A protein surface that mixes exposed hydrocarbon with charged groups poses a double problem. A binder has to cover the nonpolar side chains, and it also has to offer partners to any charged groups it takes away from water. The site considered here was of this kind: a mostly helical patch of leucines, isoleucines and tyrosines, interspersed with acidic residues, on a cyclic nucleotide-binding domain-containing protein from Bacteroidales.

The target sequence was: MENIIKGIRRYYPVSDSSLEMLFSHMKKLELPKKHLLIHGGVSDRHVYFIEKGFCRSYCLRDGEEITIWFSREGDITFAMKDLYHNQPGYEYVELLEDCELYAIRIDELNQIYETNIEIANWGRIIHQECLLYMDIHHINRLYLPAKERYEQLLREQPDVIHRAQLGYIASFLGMTPQHLSRLRSES

The starting design, a 90-residue minibinder, was: FRKLFEELKKLDMKEVLDELRKILNKIKDESEKKHKGKPKSRQLGRYFEMVDKLIDRFKEKLDKGELTPEDKDFIISFFMKLFAKLLFFM

Every structure and binding outcome described here came from computation, and none was measured.

In the starting model, the binder's third and fourth helices faced the target. Binder Tyr47 and Met50 lay against the stretch from target Leu132 to Asn140, while binder Leu54, Phe74 and Phe78 gathered around target Tyr143. Binder Arg42 and Arg46 paired with target Glu156, and binder Lys85 with target Asp135. Each variant was compared with the parent sequence, meaning the best design up to that point.

Our calculations indicated that mutating binder arginine 46 to glutamine was roughly neutral toward complex formation. The arginine had rested against target Ile136 and Glu156, forming a salt bridge with the latter. Glutamine gave up the charge and the Ile136 contact, but still touched Glu156 and hydrogen-bonded to it. A neutral donor apparently served about as well here. The parent kept its arginine.

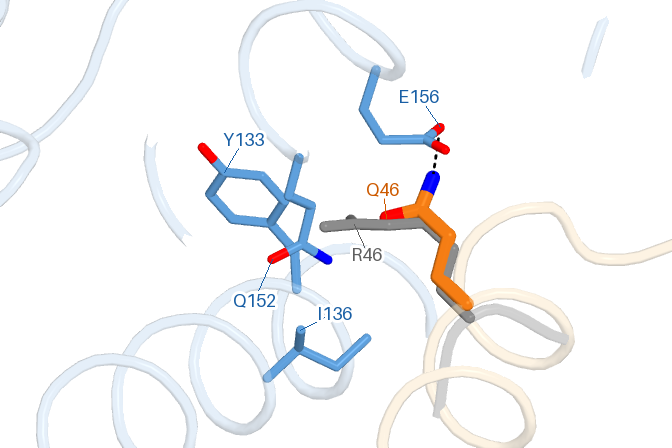
Binder arginine 46 to glutamine near target Ile136 and Glu156, with the old side chain in gray, the new one in orange and target residues in blue. Here and below, any dashes link polar atoms that lie close in one sampled model; the text counts only contacts that most of the models share.

If tested, the variant changing binder lysine 53 to arginine would be expected to come out ahead of the parent sequence. The lysine had lain against target Leu144, with its positive charge close to that of target Arg155. Arginine instead formed a salt bridge with target Glu148. Its longer reach and broad guanidinium group probably let it trade a repulsive neighbor for an attractive one. Arg53 was carried forward.

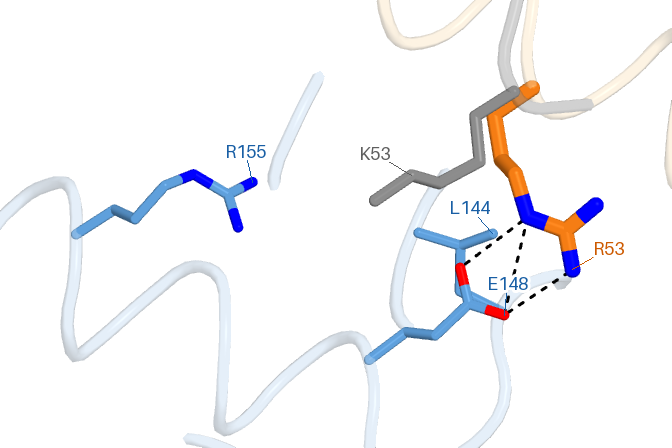
Binder lysine 53 to arginine, with target Leu144, Glu148 and Arg155.

Mutating binder lysine 85 to tyrosine gave a variant predicted to bind far more weakly than the parent. The lysine had both leaned on target Asp135 and formed a salt bridge with it. With tyrosine, no reliable arrangement of the complex emerged, so its contacts could not be described. Loss of the charge pair and the bulk of a rigid ring were both plausible causes. Lys85 stayed.

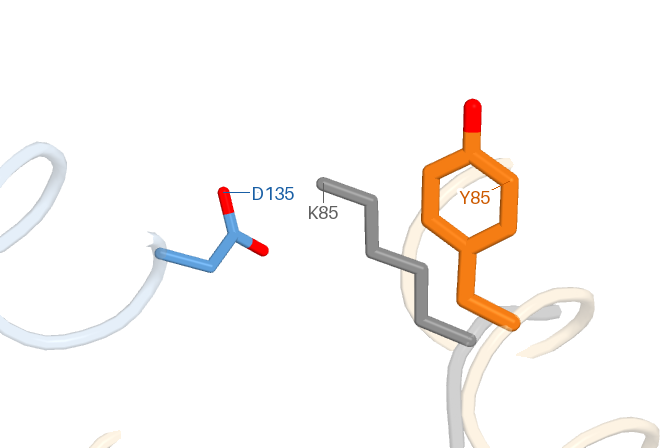
Binder lysine 85 to tyrosine beside target Asp135, with the variant overlaid on the earlier design's pose.

Calculations indicated that changing binder methionine 50 to valine disfavored complex formation. Methionine had stretched across target Ile136, Ile139 and Asn140, whereas valine only grazed these residues and Gln152. Binder Arg46 gained a hydrogen bond to target Gln152 and binder Tyr47 reached target Ile139, but these did not compensate. The short, branched side chain seemed unable to fill the space that the flexible methionine had occupied, and the mutation was dropped.

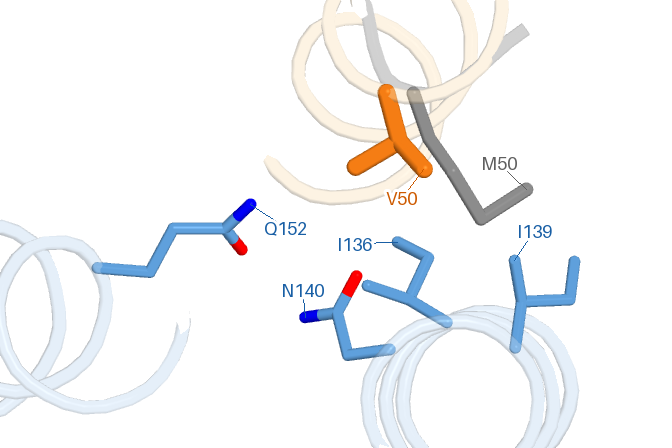
Binder methionine 50 to valine, with target Ile136, Ile139, Asn140 and Gln152.

A variant with binder arginine 53 changed to glutamine was expected to fall behind the parent in a test. The salt bridge from this position to target Glu148 disappeared, and glutamine merely brushed target Leu144, Gln152 and Arg155. Binder Arg57 took over the pairing with Glu148, yet the deficit remained, suggesting that it mattered which residue supplied the charge. Arg53 was retained.

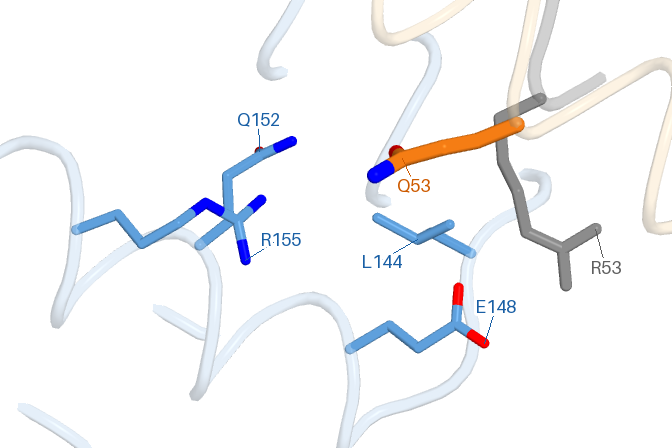
Binder arginine 53 to glutamine, with target Leu144, Glu148, Gln152 and Arg155.

With binder leucine 54 mutated to histidine, predicted binding was much weaker than the parent's. Leucine had sat against target Tyr143. Histidine kept that contact, added target Leu144 and hydrogen-bonded to target Asn140. Elsewhere, binder Phe78 reached target Ile139, and binder Glu49 came near the like charge of target Glu156. These mostly added contacts did not explain so large a loss. One possibility was that a polar ring was costly to bury among nonpolar neighbors. The histidine was not kept.

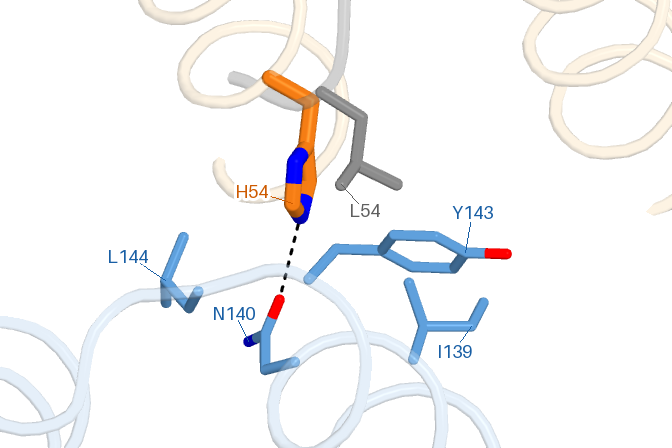
Binder leucine 54 to histidine, with target Ile139, Asn140, Tyr143 and Leu144.

By our calculations, mutating binder leucine 82 to isoleucine made little difference to complex formation. Leucine had made only glancing contact with target Ile139, and its isomer made no persistent contact with the target. There was apparently little to lose at this position in this parent, which kept Leu82.

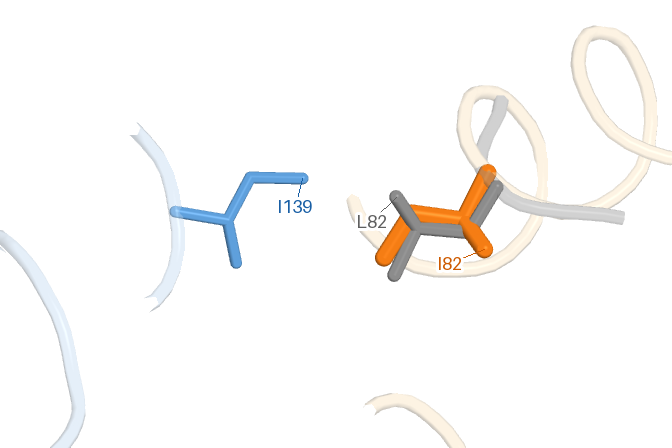
Binder leucine 82 to isoleucine, with target Ile139.

If binder phenylalanine 78 to alanine were tested, the prediction was that it would finish far behind the parent. The phenylalanine ring had rested against target Tyr143, and without it the complex could not be modelled with confidence. Alanine leaves only a methyl group in place of that aromatic surface. The ring may have supported the binder's own helix packing as well as the interface, and this variant could not separate the two roles. Phe78 remained.

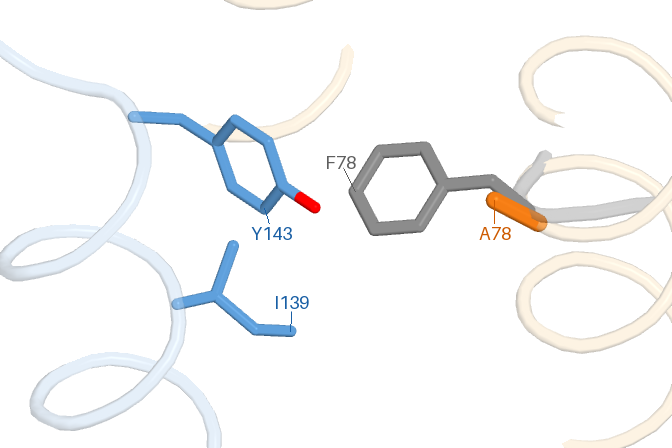
Binder phenylalanine 78 to alanine near target Ile139 and Tyr143, with the variant overlaid on the earlier design's pose.

The variant changing binder glutamine 43 to alanine was predicted to bind about as strongly as the parent. Glutamine had contacted target Glu129, Leu132 and Tyr133, and its hydrogen bond to Glu129 came from the backbone. Alanine preserved all of these, so the outer part of the side chain appeared dispensable. Binder Arg42 lost its salt bridge to target Glu156 and binder Arg46 its contact with target Ile136, at no evident net cost. The parent was unchanged.

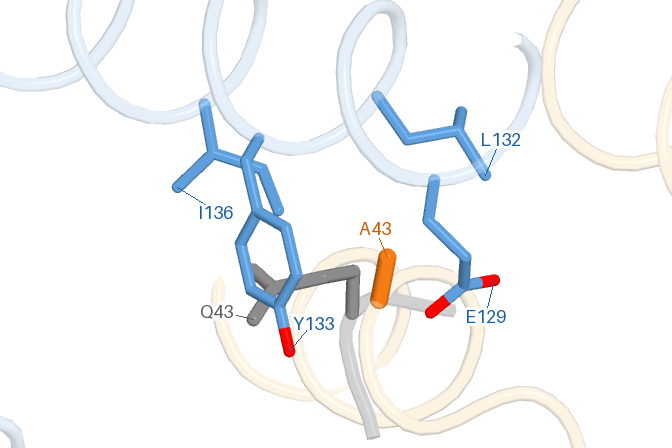
Binder glutamine 43 to alanine, with target Glu129, Leu132, Tyr133 and Ile136.

Calculations likewise indicated that mutating binder phenylalanine 89 to serine was about neutral. The ring had covered target Gln128, Leu131 and Leu132, while serine touched only Leu132. Coverage at this edge of the site, next to the binder's C-terminus, seemed to be worth much less than the ring at position 78. With no gain from serine, Phe89 stayed.

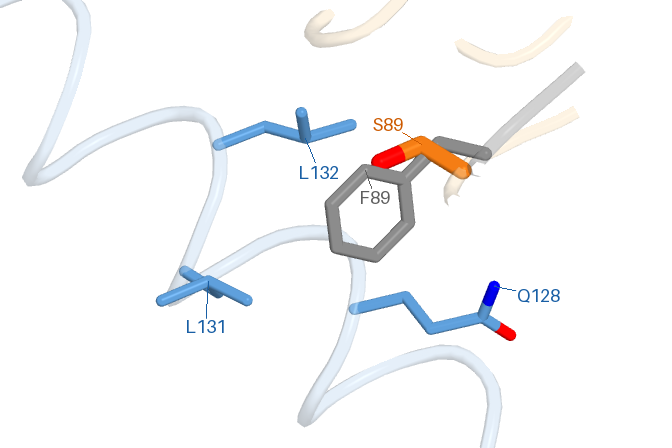
Binder phenylalanine 89 to serine, with target Gln128, Leu131 and Leu132.

In a test, binder isoleucine 27 to leucine would be expected to come out level with the parent. This position lay in the second helix, and neither side chain made lasting contact with the target. Binder Glu49 again approached target Glu156, here without an apparent penalty, which argued against that repulsion alone explaining the His54 result. The mutation was not adopted.

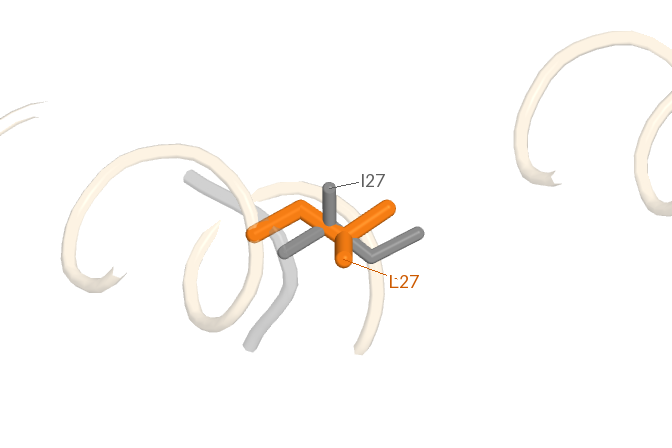
Binder isoleucine 27 to leucine, with no target residue close enough to be drawn.

Mutating binder leucine 44 to methionine left predicted binding about as strong as the parent's. Leucine had only skimmed target Leu132, and methionine settled against it. Binder Gln43, Tyr47 and Phe89 already contacted that leucine, so further coverage may have added little. Leu44 was retained.

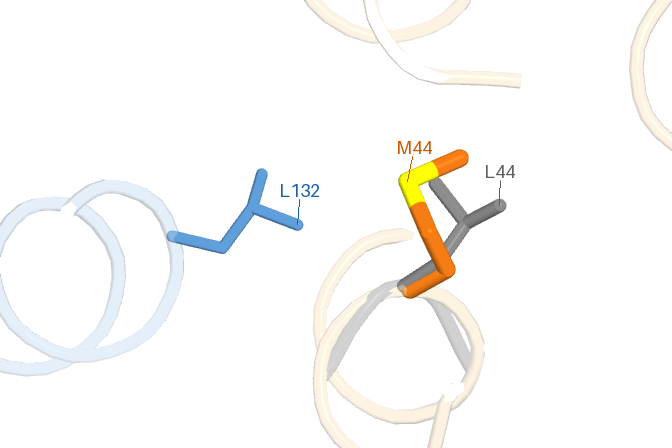
Binder leucine 44 to methionine, with target Leu132.

Our calculations indicated that changing binder arginine 53 to asparagine disfavored complex formation. The salt bridge to target Glu148 was lost, and the short amide found no steady partner on the target. Taken with lysine and glutamine, this suggested that the position needed both positive charge and enough reach to deliver it. Arginine stayed in place.

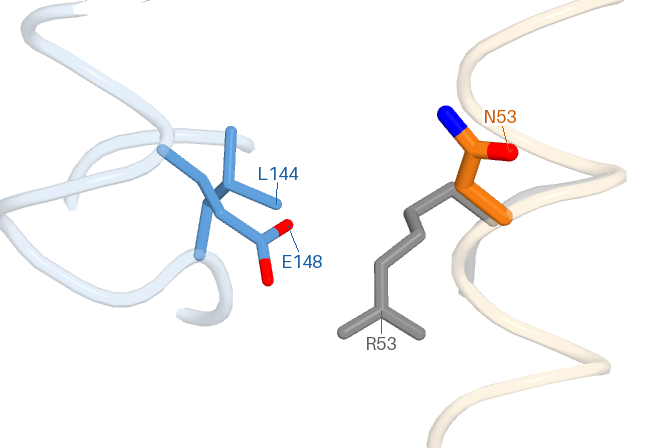
Binder arginine 53 to asparagine, with target Leu144 and Glu148.

If tested, binder leucine 54 to valine would be expected to come out ahead of the parent. Valine contacted target Tyr143, as leucine had. The differences lay nearby: binder Arg53 now rested on target Leu144, and binder Leu82 on target Ile139. A smaller nonpolar side chain may have let the helices seat more closely, a reading consistent with the poor showing of the bulkier, polar histidine. Val54 joined Arg53 in the parent sequence.

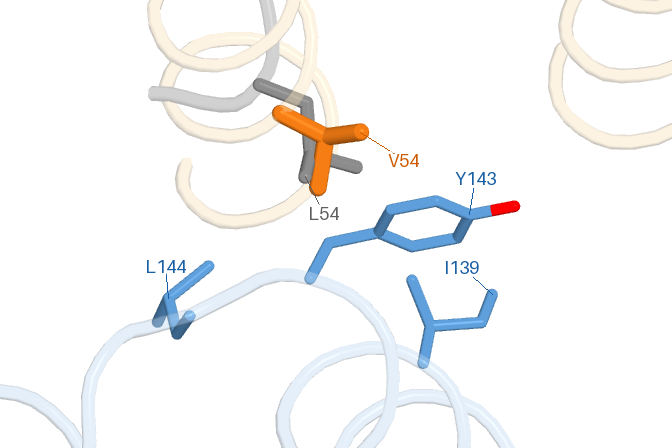
Binder leucine 54 to valine, with target Ile139, Tyr143 and Leu144.

Binder methionine 50 to valine, evaluated now alongside Val54, was predicted to bind more weakly than the new parent. Methionine had bridged target Ile136 and Ile139, whereas valine held only Ile139. Binder Arg46 again gained a hydrogen bond to target Gln152, and binder Val54 reached target Leu144, without making up the loss. In both backgrounds, position 50 appeared to need the longer side chain, and Met50 was kept.

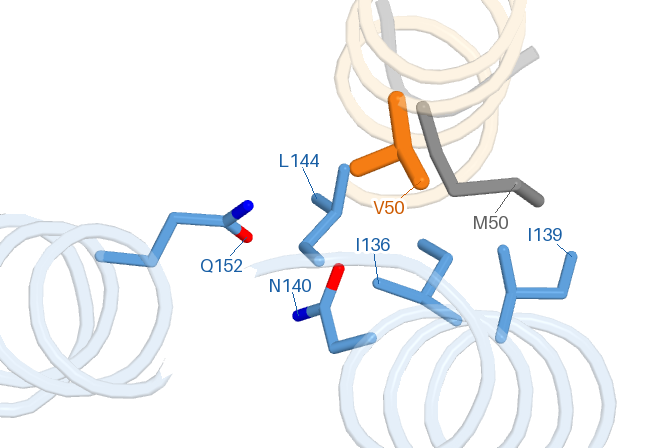
Binder methionine 50 to valine, with target Ile136, Ile139, Asn140, Leu144 and Gln152.

The best design overall therefore carried two mutations, lysine 53 to arginine and leucine 54 to valine. It was predicted to bind far better than the starting design, and its interface was modelled with confidence.

Its sequence was: FRKLFEELKKLDMKEVLDELRKILNKIKDESEKKHKGKPKSRQLGRYFEMVDRVIDRFKEKLDKGELTPEDKDFIISFFMKLFAKLLFFM

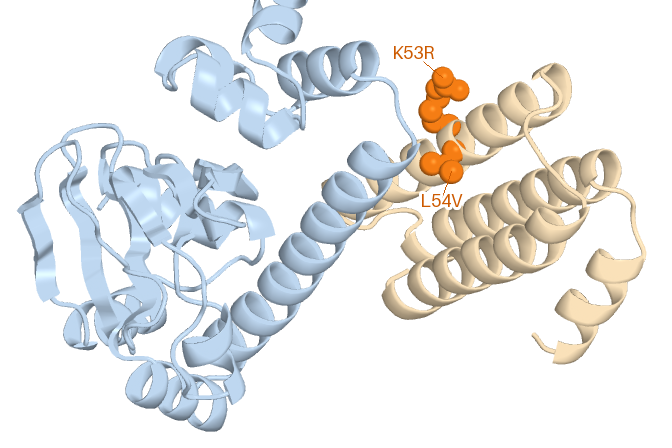
The whole final complex, with the target in pale blue, the binder in pale orange and the side chains that differ from the start as orange spheres.

Taken together, the predictions favored a well-fitted nonpolar center supported by particular charge pairs. Target Tyr143 was best served by an aromatic ring at binder position 78 and a compact nonpolar residue at 54, with binder Phe58 also against it in the final model. Target Ile136 and Ile139 called for a long, flexible hydrophobic side chain at binder position 50. The favored charges were binder Arg53 against target Glu148 and binder Lys85 against target Asp135. Binder Tyr47 also hydrogen-bonded to Asp135, although its importance was never probed.

Binder positions 27, 43, 44, 46, 82 and 89 each tolerated the substitution tried, without predicted benefit. What the predictions disfavored was shortening Met50, removing the ring of Phe78, putting histidine at position 54, or replacing Arg53 or Lys85 with the uncharged residues examined, even where the change created new contacts elsewhere.